The target is a universal stress protein from Planctomycetota, or possibly a single domain of it. The binder is an 85-residue minibinder.

Target sequence: MAETNYFAKTKIVVPFDFSDFSAGAVETACKIASRNEQVTVLHVIDPAQLHGFDDNGGYELAGELGNSLANIEGANEIDEANRKKALQAMQDLFEKSDCVGVHFAAVVDAPTIGIVEFASQNGVELIVMPSHGRTGIKRLLIGSVAEHVVRSAHCPVLVLR

Starting binder sequence: MLKIRMIYDKIGENEKSLDAEILKEDEDGDEDEYKMVGEIDLKYKDGKIEIELNGVSKDFKEAKEKLIEIAIYVKNNIFEKLVSN

Predicted complex (target, then binder):
Amino acid sequence: MAETNYFAKTKIVVPFDFSDFSAGAVETACKIASRNEQVTVLHVIDPAQLHGFDDNGGYELAGELGNSLANIEGANEIDEANRKKALQAMQDLFEKSDCVGVHFAAVVDAPTIGIVEFASQNGVELIVMPSHGRTGIKRLLIGSVAEHVVRSAHCPVLVLR
Amino acid sequence: MLKIRMIYDKIGENEKSLDAEILKEDEDGDEDEYKMVGEIDLKYKDGKIEIELNGVSKDFKEAKEKLIEIAIYVKNNIFEKLVSN
């Protein structure tokens, strides 16, 4: 039986939500990688946040724009603008860090789905992520996003608590 | 197919741990069913690293040798990098 390298070093992804937890995860991934270029910092833009889902607005944008074709095209343009904004914000944040040379990516999706699909579609060989994101309970529990990624990912997952 | 699930804990400035669970897809179960075939516990305290291996497949020499290979790899390529600095 051929030997397998369970921790190939070519692609690491770090889910990033602009929290200190996720920033620490990027720093950790850079310590593990042989080169920072092996690391991709991935922000998954939650559609609920784009439409004020967690705010008092709820689903108001979706309701007014309904099933129209113009609504679909407008949503795609908003998604592209938000991806570009997220990419720029991440580039600015890491410009002068010890993580110079990492790649950045942004997708619009539910975080639990977007992380796993990105890793699968891009040949990711290790996911390094915090146990909690912006809304998680510190120190005691693994958050629902991390729990789902651990169960669903097809590559090794390192959870940082 | 093997899954490797790792949890890293910074317990204190001089105490850190990493727990790695190795799981194998259940051939007689659903595609998404996995069972643990081994566990690797790495502990760092005051400059020293200790390794503990626990395996369900203790009856098979080959399974134990594979678990040891994974443990050495995780120690050298992940854990030591995390505890240095």

The site centers on the target's strand from V157 to L160, flanked by P156 and R161. Nearby lie a helix carrying target T28, K31 and I32, another carrying V150 and R151, and the target's N-terminal loop. The starting binder lays its first strand alongside the target's strand and rests its helix against target I32.

All structures and binding outcomes here come from computation, and none is measured. Every swap changes a binder residue, and each trial is made from and compared with the template, the best design so far.

## Trial 1: Positions 3, 6 and 70

Problem: In the binder's first strand, K3 hydrogen-bonds to the backbone of target R151 and A153, while M6 pairs with target V157 and V159 and lies against V157 and L158. I70, in the helix, has no stable target contact. What do K3→D, M6→L and I70→Y do together?

Solution: They are predicted to impair binding severely, leaving no reliable model of the complex. Aspartate cannot donate hydrogen bonds as lysine does, and branched leucine may fit less well than flexible methionine, but neither effect is isolated. The starting design remains the template.

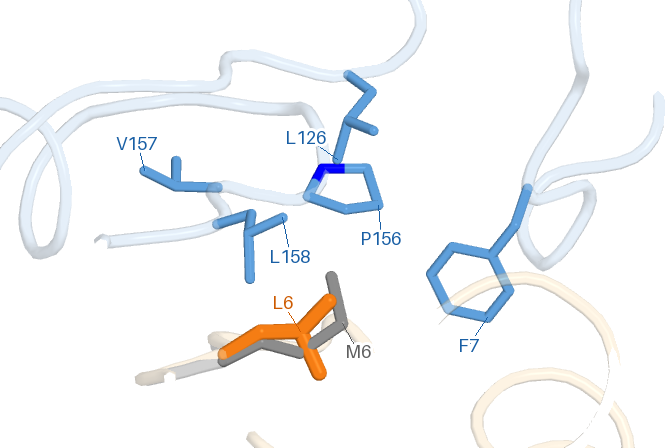
M6→L near target F7, L126, P156, V157 and L158, with the old side chain gray, the new one orange and target residues blue. Only one of the repeated predictions is pictured each time, with dashes for its possible hydrogen bonds; the text counts only contacts that most of the models share.

## Trial 2: Positions 70 and 81

Problem: I70→Y is paired with K81→S. The binder's K81, late in the helix, rests on target K31 and I32 and hydrogen-bonds to the I32 backbone. How does the pair fare?

Solution: The predicted effect is negative, and the template stands. Y70 finds no lasting contact, while S81 only grazes target K31. Serine is probably too short to cover I32 or reach its backbone.

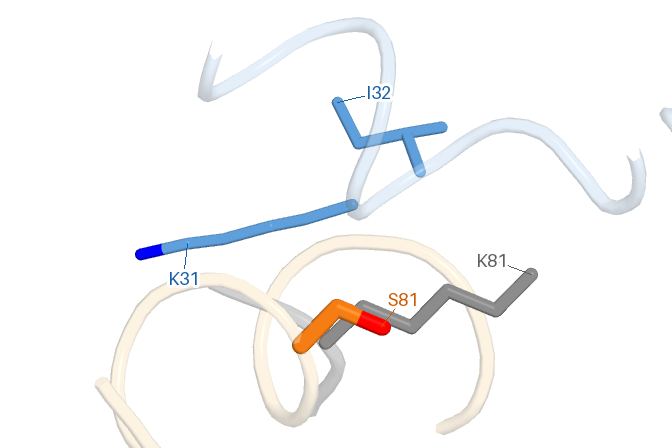
K81→S beside target K31 and I32.

## Trial 3: Positions 9 and 82

Problem: Binder D9, at the end of the paired stretch, forms a salt bridge with target R161. Binder L82, in the helix, sits on target T28 and I32. What follows from D9→E and L82→F?

Solution: This pair is predicted to be strongly deleterious and is dropped. The binder has no dependable placement. Both swaps keep their chemical character but add size, so glutamate may misplace the charge, or phenylalanine may crowd the target's helix.

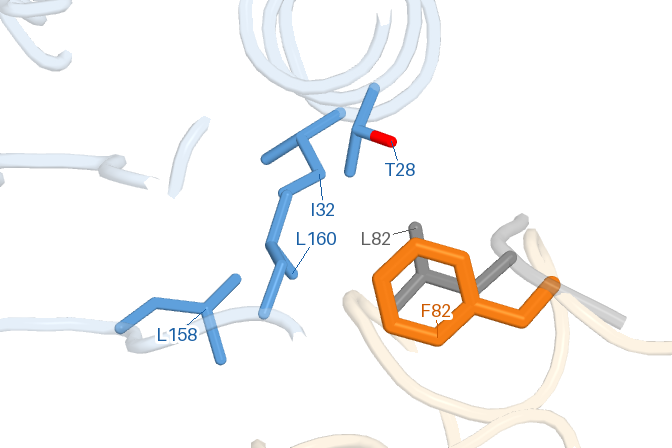
L82→F among target T28, I32, L158 and L160.

## Trial 4: Positions 5 and 8

Problem: In the binder's first strand, R5 leans on target V150. Binder Y8 covers target L160 and makes backbone hydrogen bonds with V159 and R161. What is the effect of R5→W with Y8→I?

Solution: The swaps are predicted to diminish binding sharply, so the template is unchanged. No trustworthy complex emerges. Tryptophan may be too bulky beside target V150, or isoleucine may cover L160 less well than a ring does.

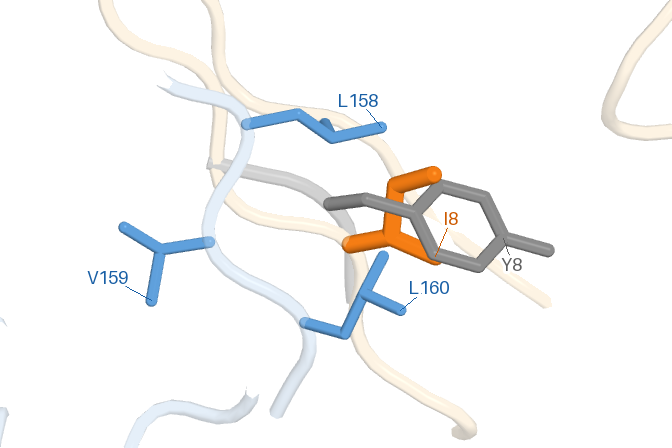
Y8→I next to target L158, V159 and L160.

## Trial 5: Positions 4 and 18

Problem: Binder I4 lies against target P156 and pairs through its backbone with V157. L18, in the binder's second strand, just brushes target L158. How do I4→V and L18→Y change things?

Solution: The predicted effect is strongly negative, with no convincing bound arrangement, and neither swap is kept. Valine offers less surface to target P156, and tyrosine could disturb the packing beside the first strand. Either could be responsible.

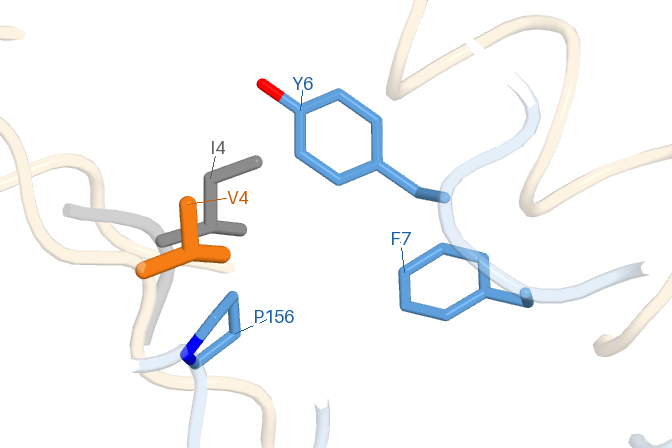
I4→V near target Y6, F7 and P156.

## Trial 6: Positions 6, 8 and 81

Problem: Binder M6 and Y8 pair with the target's strand and cover its L158 and L160, respectively, while binder K81 holds target I32. What happens with M6→K, Y8→L and K81→F?

Solution: Together they are predicted to impair binding greatly, and the template stays. The binder's position becomes uncertain. Plausible causes include a lysine charge among nonpolar side chains, the loss of the ring at 8, and a side chain at 81 that cannot donate a hydrogen bond.

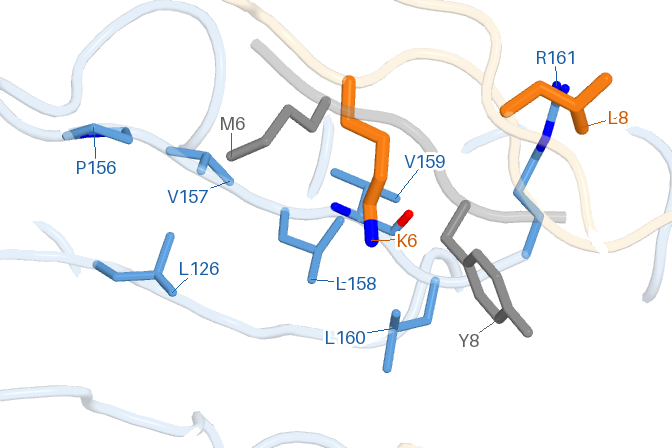
M6→K and Y8→L, overlaid on the earlier design's pose, with target L126 and P156 through R161.

## Trial 7: Positions 1, 18 and 81

Problem: Binder M1, at the chain's start, lightly touches target H154, as binder L18 does target L158. Binder K81 rests on target K31 and I32. What comes of M1→Q, L18→W and K81→R?

Solution: The combination is predicted to be highly deleterious and is set aside. No reliable interface is modelled. Arginine preserves lysine's charge and reach, so suspicion falls more on tryptophan: this is the second large aromatic at 18 to accompany such a result.

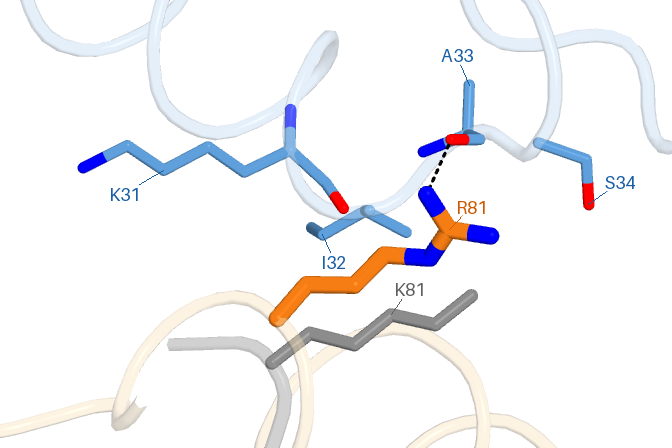
K81→R beside target K31, I32, A33 and S34.

## Trial 8: Positions 8 and 82

Problem: Y8→F removes the hydroxyl from the binder's ring on target L160. L82→I moves the branch point of the side chain on target T28 and I32. What is the result?

Solution: The pair is predicted to improve binding, and this design becomes the template. F8 and I82 keep their predecessors' contacts, so the contacts do not explain the gain. A wholly nonpolar ring may suit target L160 better, or isoleucine may sit more snugly on the helix.

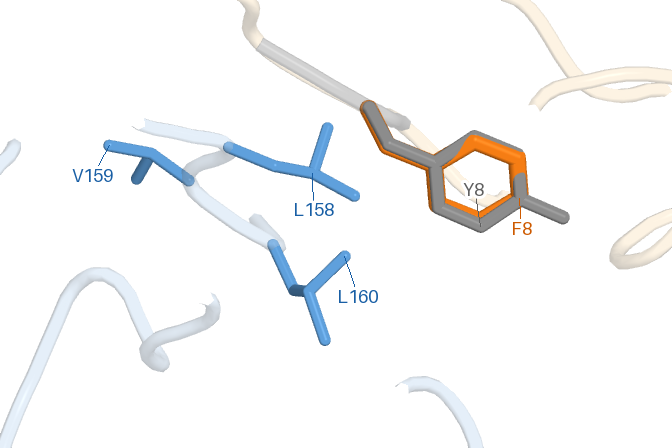
Y8→F with target L158, V159 and L160.

## Trial 9: Positions 8 and 81

Problem: F8→Y restores the hydroxyl near target L160. K81→E reverses the charge of the binder residue that touches target I32 and bonds to its backbone. How does this compare with the template?

Solution: It is predicted to diminish binding greatly, and both swaps are discarded. The complex cannot be modelled with confidence. Tyrosine was compatible with the starting interface, so glutamate is the likelier cause, since it cannot donate a hydrogen bond to a backbone carbonyl.

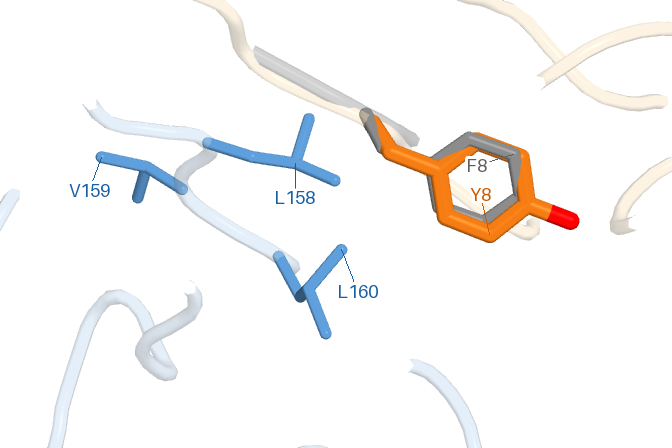
F8→Y with target L158, V159 and L160.

## Trial 10: Positions 4 and 8

Problem: I4→V and F8→A shorten the binder side chains lying on target P156 and L160. What does this do?

Solution: The predicted effect is large and negative, so the template holds. No credible placement remains. Backbone pairing is still chemically possible, which suggests that it needs support from side-chain packing. Valine at 4 has now accompanied this outcome twice, though never alone.

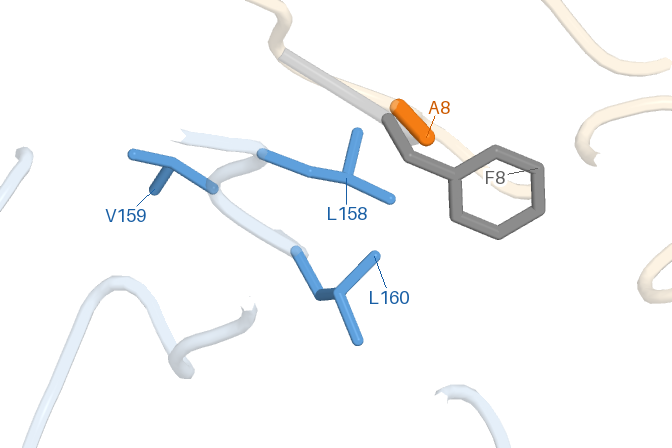
F8→A facing target L158, V159 and L160.

## Trial 11: Positions 5 and 28

Problem: Binder R5 rests on target V150, and binder D28 sits in a loop without a stable target contact. What do R5→I and D28→N bring?

Solution: They are predicted to boost binding, and both enter the template. I5 still contacts target V150, N28 stays clear of the target, and binder K3 gains a hydrogen bond to the V150 backbone. Isoleucine favors strands and is a compact, nonpolar partner for valine, so it may seat this segment better, although a contribution from N28 cannot be excluded.

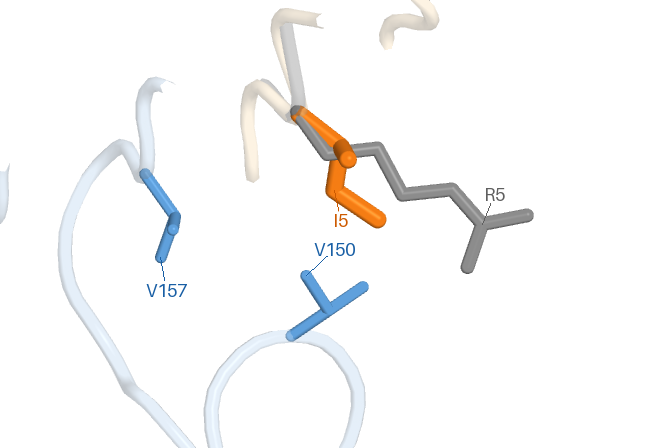
R5→I beside target V150 and V157.

## Trial 12: Positions 78 and 81

Problem: In the binder's helix, I78 touches target I32, and K81 touches K31 and I32 while bonding to the I32 backbone. How do I78→F and K81→V fare?

Solution: These swaps are predicted to be severely deleterious and are not retained. The modelled placement is unreliable. Phenylalanine may overfill the space by target I32, while valine, like serine earlier, lacks lysine's length and charged tip.

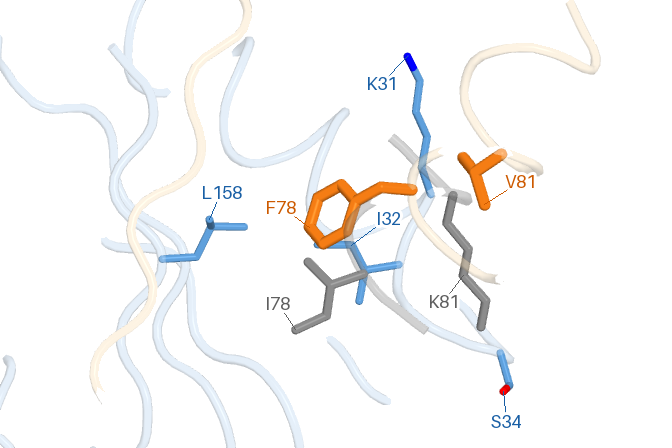
I78→F and K81→V, overlaid on the earlier design's pose, with target K31, I32, S34 and L158.

## Trial 13: Positions 8 and 32

Problem: Binder F8 covers target L160 and pairs with V159 and R161. Binder D32, in a loop, has no persistent target contact. What is the effect of F8→E with D32→A?

Solution: The pair is predicted to impair binding, leaving the template in place. E8 keeps the backbone bonds and still touches target L160, while A32 makes no steady contact. A carboxylate is probably a poorer neighbor for leucine than an aromatic ring is.

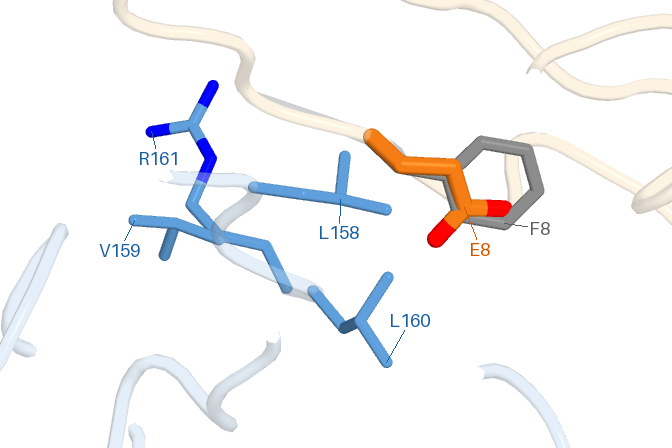
F8→E near target L158, V159, L160 and R161.

## Trial 14: Positions 8 and 32

Problem: The same binder positions, one on target L160 and one in the loop, now receive F8→M and D32→S. What happens?

Solution: The predicted effect is strongly negative, and the template is again unchanged. M8 preserves the pairing and the contact with target L160, and S32 stays off the target. The contacts do not explain why this fares worse than the glutamate variant. Nonpolar character alone may not replace the ring's shape, but both trials also remove binder D32, which could matter in itself.

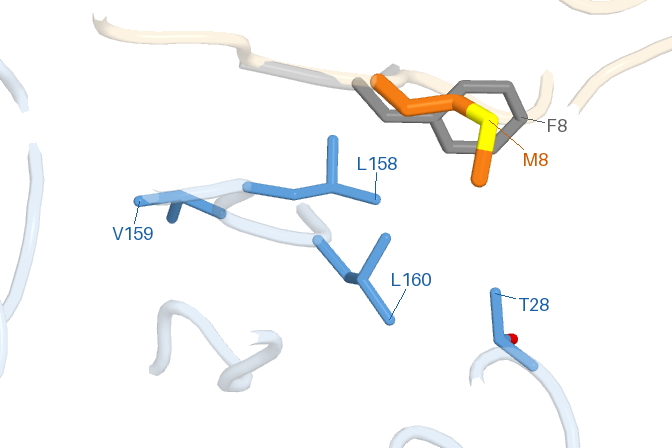
F8→M among target T28, L158, V159 and L160.

## Trial 15: Positions 31, 74 and 81

Problem: Neither binder E31, in a loop, nor binder V74, in the helix, contacts the target steadily. Binder K81 lies on target K31 and I32 and bonds to the I32 backbone. What follows from E31→A, V74→I and K81→R?

Solution: The trio is predicted to be beneficial and becomes the template. I74 now reaches target F7, R81 keeps lysine's contacts, and A31 stays off the target. The extra nonpolar contact is a plausible source of the gain, though no swap is isolated. Arginine evidently can fit at 81, which points further toward the other swaps in trial 7.

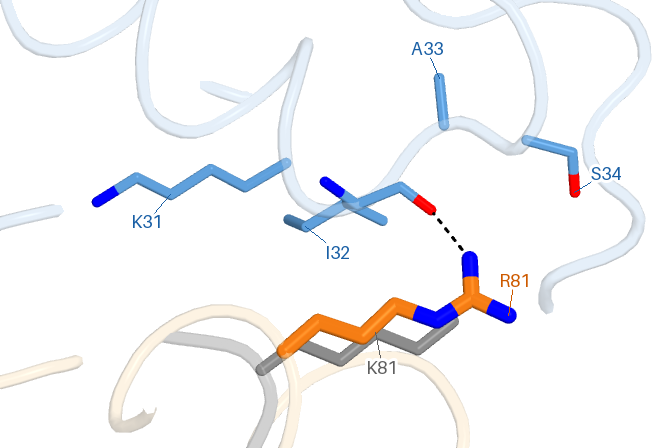
K81→R with target K31, I32, A33 and S34.

## Trial 16: Positions 39, 60 and 66

Problem: Binder E39 in the third strand, F60 in a loop and K66 in the helix all lack stable target contacts. What do E39→K, F60→Y and K66→D do?

Solution: They are predicted to be neutral, so the template is kept. None of the new residues engages the target, which probably explains why even the charge reversals are tolerated. Binder K3 loses its bond to the backbone of target A153, without an evident cost.

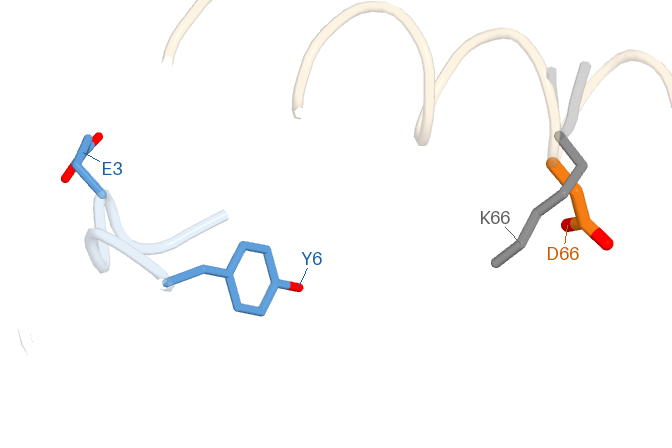
K66→D with target E3 and Y6.

## Trial 17: Positions 3 and 78

Problem: Binder K3 rests on target R151 and hydrogen-bonds to the backbone of V150, R151 and A153. Binder I78 lies against target F7 and I32. How do K3→H and I78→L fare?

Solution: The swaps are predicted to diminish binding and are not adopted. H3 loses the hydrogen bonds and only skims target A153 and C155, whereas L78 keeps the old contacts and adds L158. The loss probably comes from position 3, where histidine lacks the reach and steady positive charge that suit carbonyls at the end of a helix.

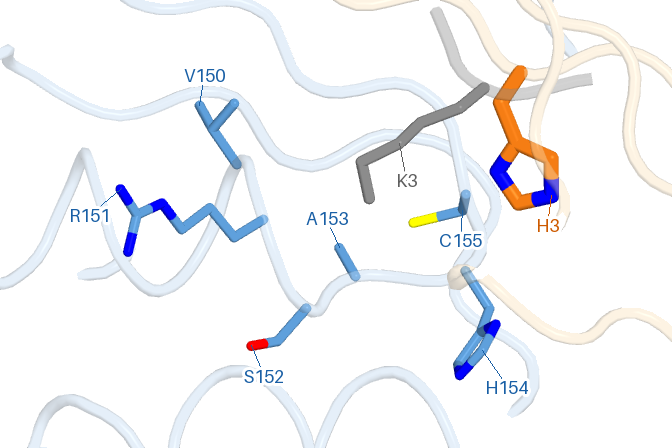
K3→H beside target V150, R151, S152, A153, H154 and C155.

## Trial 18: Positions 9, 30 and 33

Problem: Binder D9 forms a salt bridge with target R161, while the binder's loop residues D30 and E33 have no steady target contact. What is the result of D9→E, D30→A and E33→M?

Solution: The predicted effect is negative, and the template stands. E9 still touches target R161 but loses the salt bridge, and neither loop residue gains a contact. The longer side chain likely misplaces the charge. Because this complex remains intact, L82→F looks the likelier cause of the larger setback in trial 3.

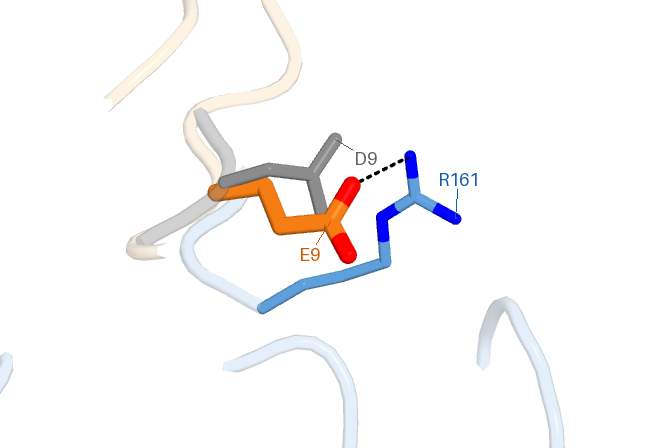
D9→E next to target R161.

## What this target wants

The best design is the template from trial 15, which carries R5→I, Y8→F, D28→N, E31→A, V74→I, K81→R and L82→I. Its interface is modelled with confidence, and it is predicted to bind far better than the starting design.

Final binder sequence: MLKIIMIFDKIGENEKSLDAEILKEDENGDADEYKMVGEIDLKYKDGKIEIELNGVSKDFKEAKEKLIEIAIYIKNNIFERIVSN

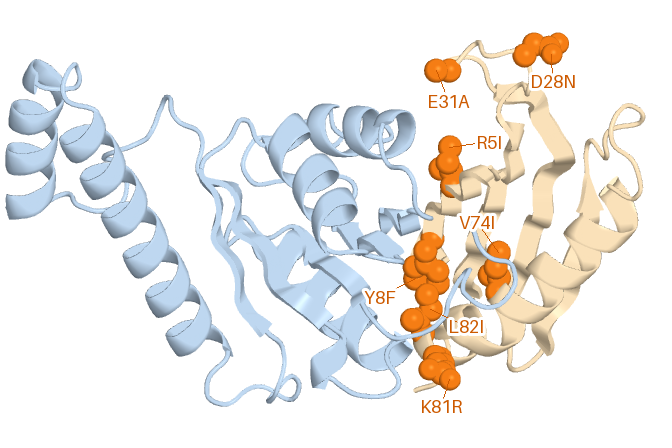
The whole final complex, with the target pale blue, the binder pale orange and side chains that differ from the start as orange spheres.

The predictions favor a binder strand that pairs with target V157, V159 and R161 and supports that pairing with nonpolar side chains: I4 on target P156 and Y6, I5 on V150, M6 on F7 and L158, and F8 on L160. Charged residues anchor the ends, with binder K3 reaching the backbone of target V150, R151 and A153, and the short D9 bridging to target R161.

On the binder's helix, they favor isoleucines at 74, 78 and 82, covering target F7, I32 and T28, and a long, positive hydrogen-bond donor at 81 for the target I32 backbone. Binder Y73 also rests on target F7 and bonds to the backbone of F7 and A8, though it is never varied.

Since the swaps come in groups, the warnings are inferences. The predictions argue against losing the ring at binder position 8, shortening I4, replacing K3 or M6, lengthening D9, placing large aromatics at 5, 18, 78 or 82, and putting a short, acidic or nonpolar side chain at 81.